Researcher: The target is a BTB/POZ protein from Glomeromycetes, possibly a single domain of it: MTTQLNLDRENEVMFAREETIILNVGGVKYETYPSTLTAFPDTLLGTMFQERNREMLHPKNGNEYFIDRNGYAFRYILEFYRNGKILWSDRADKNLVAVTREELDQEIDYFQIPVKDIAVTSV

The starting nanobody, numbered sequentially rather than by an antibody scheme, is: QVQLVESGGGLVQAGDSLRLSCAASGRTSGIVSIAWFRQAPGKEREFVAAINLLTLYEYYADSVRGRFTISKDNAKNTVNLRMNSLKSEDTAIYYCAAMSLKSLSPRFGPENFDYWGQGTQVTVSS

Structure prediction before any mutation:
């Protein structure tokens, strides 16, 4: 009884207290959870953020990870982790820096995202 | 399907410097770390230095720390090893090796590296 109760409390705290991380991609900062990345474990970030690899990460200020890549294109990469697909548009929102398909494809390859089809939005 | 080619080896005197280069070609997007190993006559292949290509963090064997510097040249897509204050004990064949994502490990044993170059000889005479 006592051992099981302690395990339940430990598990409850762990799930309730996952802290966010900052991905600083070429100076553009993204806040997300490590579990968002590890949900796709065969990708570059999904592998790097697994527990066994944490000693290789070397964050700044305890939770900020610099990635020397195209930060504007990275918004599409992060949406893959959140939604399981990439929704790219050749017409950027007026409040966003435009990203070419070629720029996006380079980042898809770099981060090893398993996306064969990229949906194009008409907006 | 990654090819690694080392260059820059040669004969030098103790106290000299050398710069080795590792050129990678093929599907290099799957490579997460590049390392240098060396093998002296009669000895096993040993780790020298590594660089993680995502974090750019550098790792060194104790025997070379402070004398050798590993770096990435993005323009030439090479990983370089600058070797200063060379000693006769540094005489070896130097190998470039690459760790793929599937083999990613915080340990730098030879078994964690999927691709290897042919090696370049470094000879340090006294």
């Amino acid at each position: 009884m006592t051992t099981q109760l302690n395990l339940d409390r430990e598990n409850e705290v762990m799930f309730a207290r996952e802290e966010t991380i900052i991905l600083n991609v070429g100076g553009v900062k993204y806040e997300t959870y490590p579990s968002t990345l590890t949900a796709f474990p065969d990708t570059l970030l999904g592998t790097m953020f697994q527990e066994r690899n944490r000693e290789m990460l070397h964050p700044k200020n305890g939770n900020e990870y610099f990635i020397d890549r195209n930060g504007y294109a990275f918004r599409y990469i992060l949406e893959f982790y959140r939604n399981g697909k990439i929704l790219w548009s050749d017409r950027a929102d007026k409040n966003l820096v435009a990203v070419t398909r070629e720029e996006l494809d380079q980042e898809i390859d770099y981060f090893q995202i398993p996306v064969k089809d990229i949906a194009v939005t008409s907006v | 399907q990654v090819q690694l080619v080392e260059s820059g080896g040669g004969l030098v005197q103790a106290g000299d410097s050398l710069r080795l280069s590792c050129a990678a070609s093929g599907r290099t997007s799957g490579i997460v770390s590049i390392a240098w190993f060396r093998q002296a006559p009669g000895k096993e292949r040993e780790f020298v230095a590594a660089i993680n290509l995502l974090t750019l963090y550098e790792y060194y064997a104790d025997s070379v720390r402070g004398r050798f510097t590993i770096s990435k040249d993005n323009a030439k897509n090479t990983v370089n090893l600058r070797m200063n204050s060379l000693k006769s004990e540094d005489t070896a064949i130097y190998y470039c090796a690459a760790m793929s994502l599937k083999s990613l490990s915080p340990r730098f044993g030879p078994e964690n590296f999927d691709y290897w170059g042919q090696g370049t000889q470094v000879t340090v005479s006294s």

Modeller: All structures and binding effects here are computed predictions, with no experimental measurements behind them.

Researcher: The first trial is p.Tyr57Gln, in the binder's CDR2 loop. How does it fare?

Modeller: It is strongly disfavored by the calculation. Tyr57 rests against target His58, and with glutamine no reliable binding arrangement emerges. A flexible amide probably cannot replace the broad face of an aromatic ring. The starting design remains the current lead.

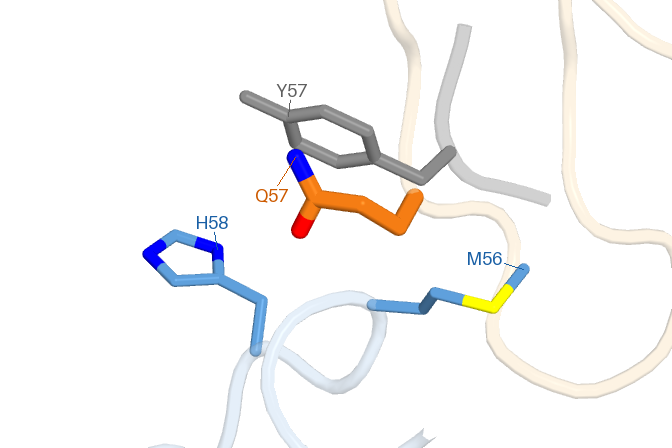
The p.Tyr57Gln edit, with the old side chain gray, the new one orange, and target Met56 and His58 blue. Dashes in these pictures mark polar contacts in a single prediction; a bond that most other predictions lack is treated as absent in the text.

Researcher: What about p.Asn52His, in the same loop?

Modeller: Predicted binding is reduced. Asn52 only grazes target Met48 and Met56, while histidine settles against Met48. That firmer contact brings no benefit, perhaps because a polar ring suits these methionines poorly.

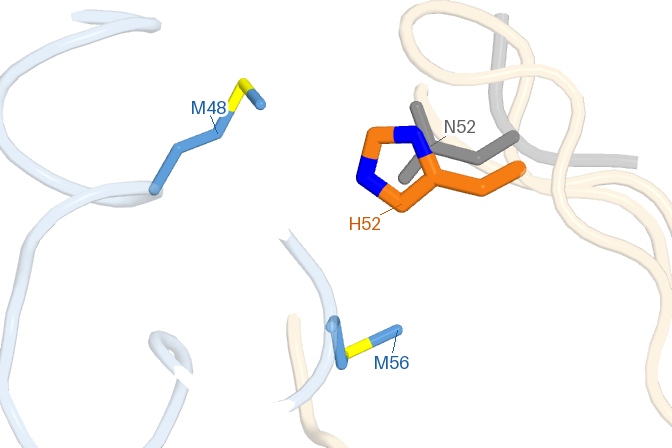
The p.Asn52His edit beside target Met48 and Met56.

Researcher: And p.Gly30Asp, in CDR1?

Modeller: It is predicted to be very harmful. Gly30 lightly brushes target Gln112, and the aspartate variant cannot be placed with confidence. The loop may need glycine's small size or backbone freedom.

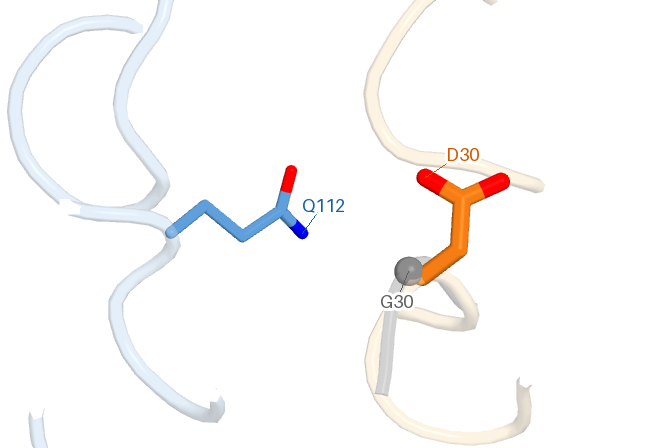
The p.Gly30Asp edit with target Gln112.

Researcher: What does p.Tyr57Pro + p.Leu101Gln + p.Pro106Tyr do, across CDR2 and CDR3?

Modeller: Predicted binding is greatly reduced. In the current lead, Tyr57 meets target His58, Leu101 covers target Thr43, Leu44, Thr47 and Gln112, and Pro106 lies against target Glu55 and Met56. With all three replaced, the complex is uncertain, and no single edit can be blamed.

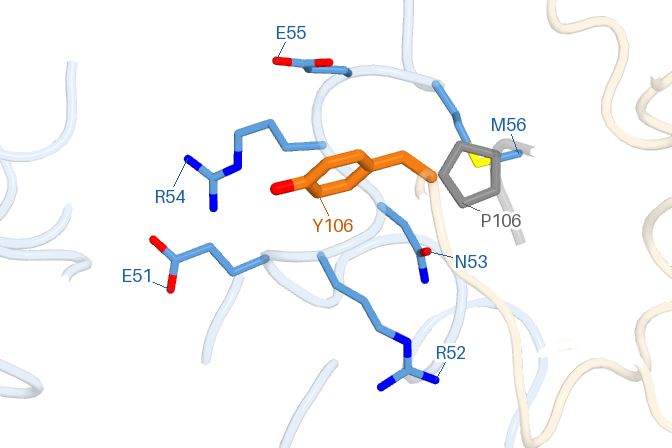
The p.Pro106Tyr edit along target residues Glu51 to Met56.

Researcher: How about p.Ser33Asp + p.Leu104Met + p.Phe113Met, in CDR1 and CDR3?

Modeller: The combination is computed to be highly unfavorable. Binder Ser33 and Phe113 have no lasting target contact, whereas Leu104 nestles among target Thr47, Met48, Asn53 and Met56. The variant has no dependable placement. Losing leucine's branched shape, adding a charge or disturbing loop support could each contribute.

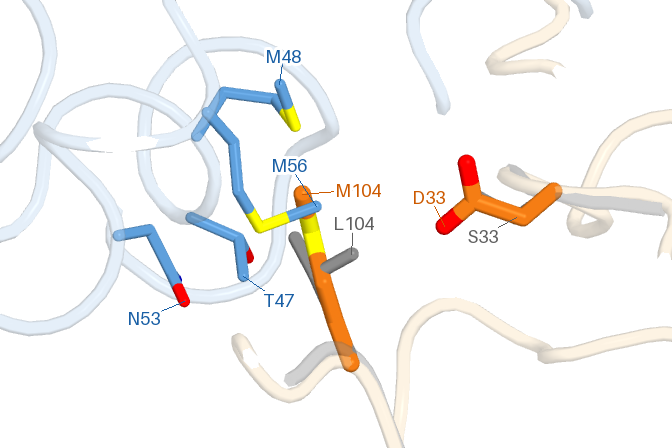
The p.Leu104Met + p.Ser33Asp edits, overlaid on the earlier design's pose, with target Thr47, Met48, Asn53 and Met56.

Researcher: Back in CDR1, what happens with p.Gly30Tyr?

Modeller: It is predicted to impair binding, though less than aspartate does. Tyrosine leans on target Gln112, which glycine hardly reaches. Since two very different side chains both lose, glycine's flexibility may matter more than added contact.

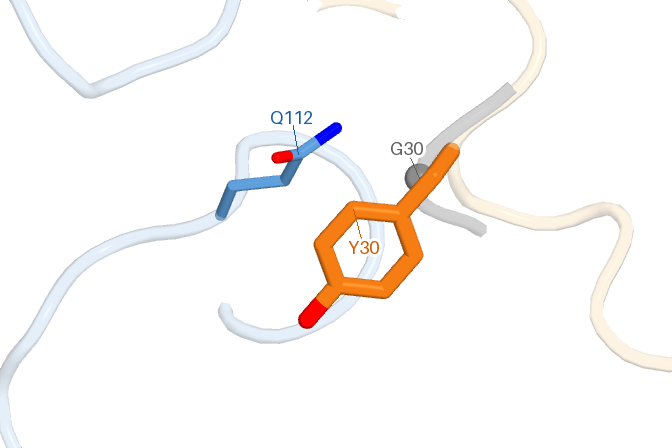
The p.Gly30Tyr edit next to target Gln112.

Researcher: And p.Val32Arg, further along that loop?

Modeller: The calculation strongly disfavors it. Val32 sits just within reach of target Leu44, and arginine leaves the binding geometry unresolved. A long, charged side chain is probably hard to accommodate beside that hydrophobic residue.

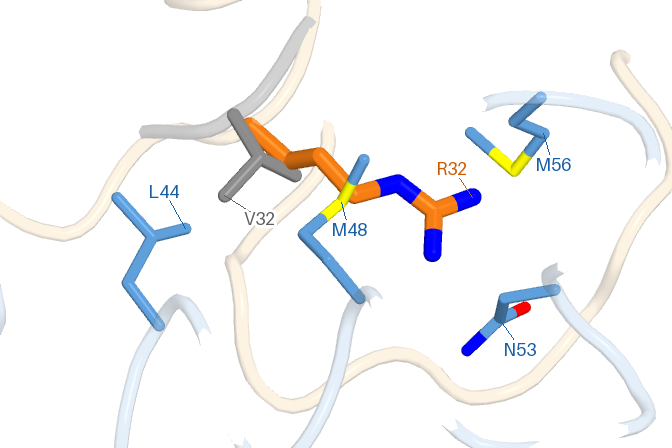
The p.Val32Arg edit, overlaid on the earlier design's pose, with target Leu44, Met48, Asn53 and Met56.

Researcher: What comes of p.Pro106Leu, in CDR3?

Modeller: It is computed to be unfavorable. Leucine keeps proline's contacts with target Glu55 and Met56, but binder Leu101 loses target Thr43 and binder Leu104 loses target Thr47. Proline's rigid ring may hold the loop so that both leucines seat properly.

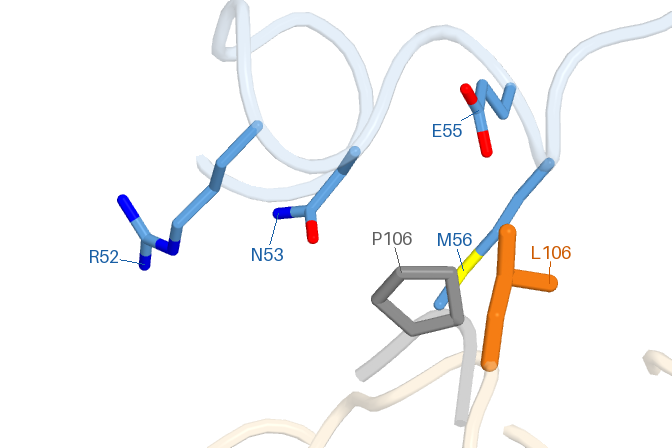
The p.Pro106Leu edit near target Arg52, Asn53, Glu55 and Met56.

Researcher: What comes of p.Leu54Pro, in CDR2?

Modeller: Predicted binding is improved, and this becomes the current lead. Leucine contacts target Met48, Ile67 and Tyr110, while proline contacts target Leu44 and Met48. Proline keeps a nonpolar surface against this hydrophobic patch and may also steady the loop. The contacts alone do not explain the gain.

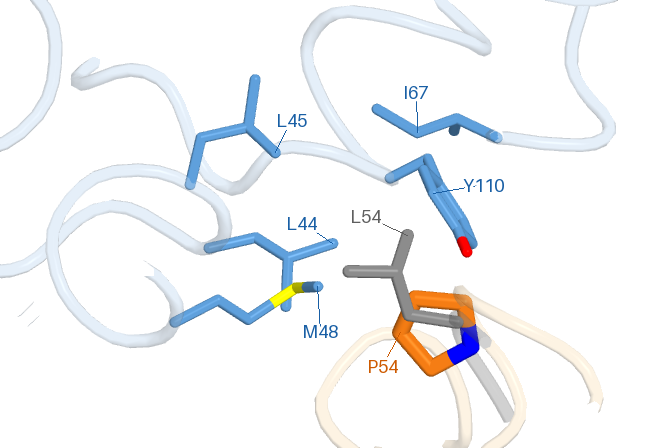
The p.Leu54Pro edit among target Leu44, Leu45, Met48, Ile67 and Tyr110.

Researcher: On that background, how does p.Leu101Asp in CDR3 do?

Modeller: It is predicted to impair binding severely. Leucine spans target Thr43, Leu44, Thr47 and Gln112, whereas aspartate yields no trustworthy complex. Burying a charge against this uncharged surface is probably costly.

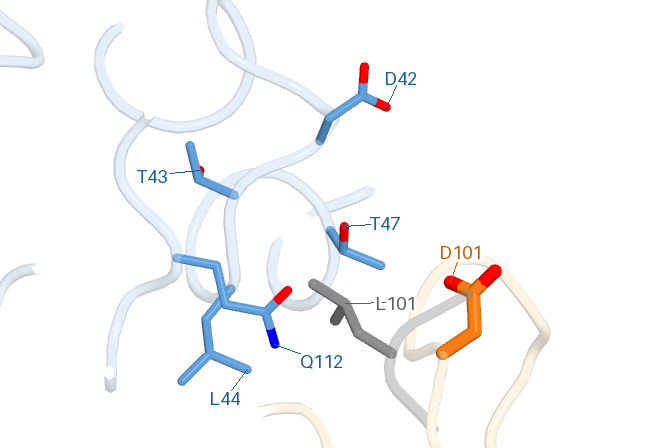
The p.Leu101Asp edit, overlaid on the earlier design's pose, with target Asp42, Thr43, Leu44, Thr47 and Gln112.

Researcher: And p.Ser29Tyr + p.Leu104Ile + p.Ser105Thr, in CDR1 and CDR3?

Modeller: Together they are predicted to be very harmful. Tyr29 touches target Asp109 but lacks serine's hydrogen bond to it. Ile104 keeps target Met56 while losing Thr47, Met48 and Asn53. Thr105, like serine, skims target Asn53 and Met56. Binder Leu56 gains contact with target Asp68, but the losses plausibly outweigh that, although this trial cannot separate the edits.

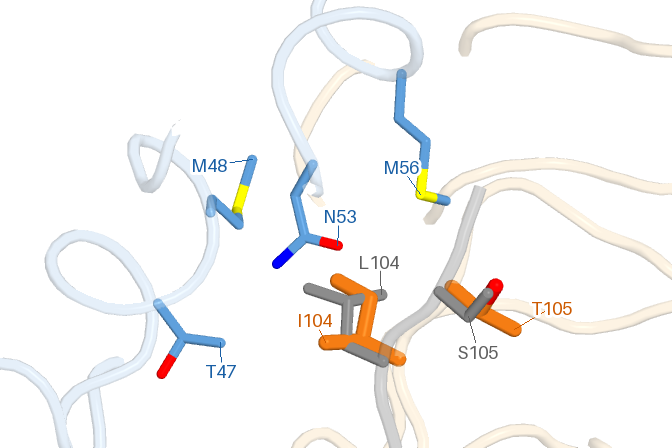
The p.Leu104Ile + p.Ser105Thr edits with target Thr47, Met48, Asn53 and Met56.

Researcher: What about p.Leu101Thr?

Modeller: Predicted binding is sharply reduced. Leucine's fit around target Leu44 and Thr47 gives way to an uncertain arrangement. Threonine is neutral, so charge alone cannot explain the results at this position. The shared problem is probably the loss of leucine's hydrophobic bulk.

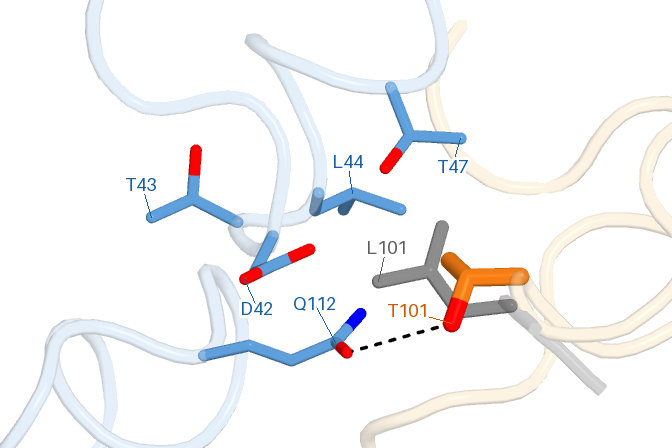
The p.Leu101Thr edit facing target Asp42, Thr43, Leu44, Thr47 and Gln112.

Researcher: How does p.Ser105Thr fare alone?

Modeller: It is favored by the calculation and joins p.Leu54Pro in the current lead. Contact with target Asn53 and Met56 stays marginal, but binder Asn52 now rests against that methionine. Threonine's branching may subtly adjust how the loops sit. The earlier combination's loss therefore probably involves p.Ser29Tyr, p.Leu104Ile or both.

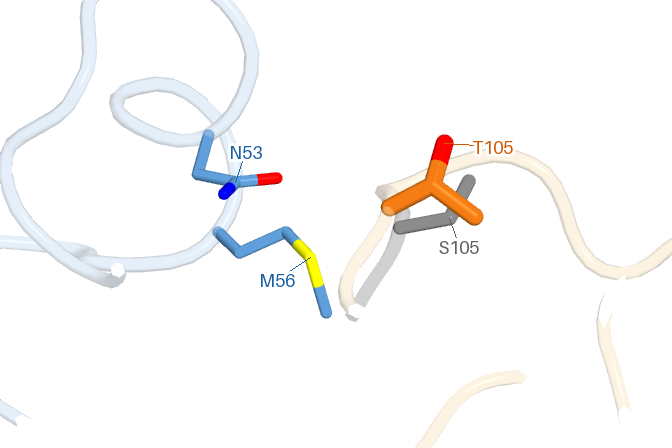
The p.Ser105Thr edit beside target Asn53 and Met56.

Researcher: What happens with p.Ser33Ile + p.Ile34Met + p.Leu53Asp, across CDR1 and CDR2?

Modeller: The set is predicted to be helpful, and all three are carried forward. Asp53 forms a hydrogen bond with target Tyr110, where leucine has no lasting contact, and a carboxylate is a natural partner for a tyrosine hydroxyl. Binder residue 33 still only grazes target Met56, and residue 34 stays out of steady contact.

Elsewhere, binder Val32 closes onto target Leu44, and target Asp68 gains both contact with binder Leu56 and a backbone-to-backbone hydrogen bond with binder Pro54. Binder Asn52 loosens from target Met56. The Asp53 bond is a plausible contributor, but no edit is isolated.

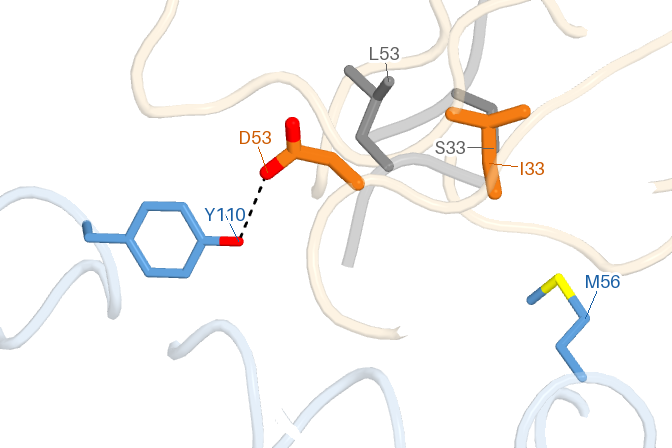
The p.Leu53Asp + p.Ser33Ile edits with target Met56 and Tyr110.

Researcher: And p.Asn52Val, in CDR2?

Modeller: It is predicted to improve binding, so it enters the current lead. Valine presses against target Met56, which asparagine only brushes. Binder Asp53 fits more closely against target Tyr110, and binder Pro54 adds target Ile67 and Tyr110, although both links to target Asp68 disappear. A compact hydrophobic group seems to suit the methionine surface better than asparagine or histidine.

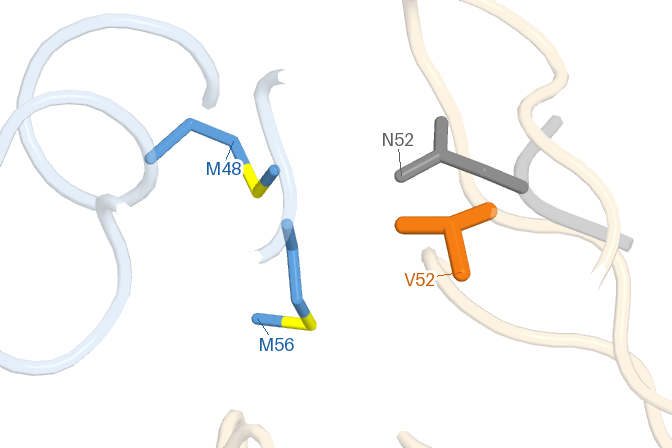
The p.Asn52Val edit beside target Met48 and Met56.

Researcher: How about p.Pro106Phe, in CDR3?

Modeller: The calculation disfavors it. Proline lies along target Arg52, Glu55 and Met56, while phenylalanine meets Asn53 and Met56. Binder Thr55 gains target Tyr65, and binder Tyr59 hydrogen-bonds to the target's Met56 backbone, but binder Leu104 loses target Thr47, Asn53 and Met56. Again, replacing this proline appears to unseat its neighbor.

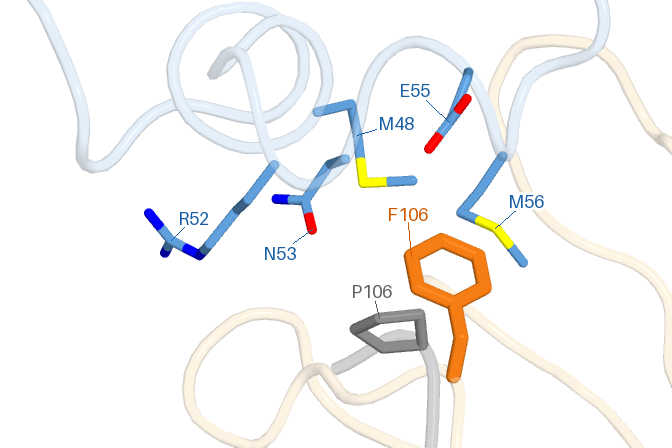
The p.Pro106Phe edit with target Met48, Arg52, Asn53, Glu55 and Met56.

Researcher: What does p.Asp53Phe + p.Pro54Val + p.Leu104Trp do, in CDR2 and CDR3?

Modeller: It is computed to be unfavorable, so the current lead stands. Phe53 loses aspartate's hydrogen bond and contact with target Tyr110. Val54 retains target Met48 and Ile67 but drops Leu44 and Tyr110, and binder Val32 also loses target Leu44. Trp104 keeps target Thr47, Met48 and Asn53, trades Met56 for Leu44, and adds a backbone hydrogen bond with target Arg52. The CDR2 losses may outweigh that addition, but individual effects are unknown.

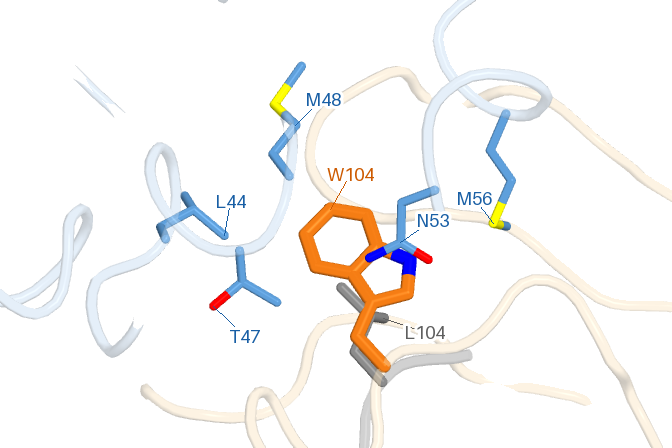
The p.Leu104Trp edit among target Leu44, Thr47, Met48, Asn53 and Met56.

Researcher: Which design is best overall?

Modeller: The one carrying p.Ser33Ile + p.Ile34Met + p.Asn52Val + p.Leu53Asp + p.Leu54Pro + p.Ser105Thr. Its predicted binding is greatly improved over the start, and its interface is modelled with confidence.

Its sequence is: QVQLVESGGGLVQAGDSLRLSCAASGRTSGIVIMAWFRQAPGKEREFVAAIVDPTLYEYYADSVRGRFTISKDNAKNTVNLRMNSLKSEDTAIYYCAAMSLKSLTPRFGPENFDYWGQGTQVTVSS

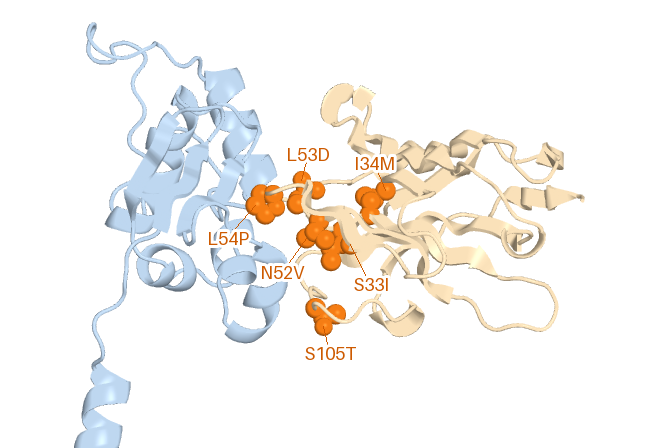
The whole final complex, with the target pale blue, the binder pale orange, and side chains that differ from the start as orange spheres.

Researcher: What does this target want from a binder?

Modeller: The predictions favor modestly sized nonpolar side chains over target Leu44, Met48 and Met56. On the binder, that means Val32, Val52 and Pro54, together with Leu101 and Leu104, apparently positioned by Pro106. Threonine is preferred to serine at 105, and binder Phe108 also covers target Met56.

Around that core, the favored design makes hydrogen bonds from Ser29 to target Asp109, Asp53 to target Tyr110, and Tyr59 to target His58, with the ring of binder Tyr57 against the same histidine.

The predictions argue against polar replacements for binder Leu101, glutamine at 57, histidine at 52, arginine at 32, and larger residues in place of Gly30 or Pro106. They also suggest judging a new contact by what it costs the neighboring residues.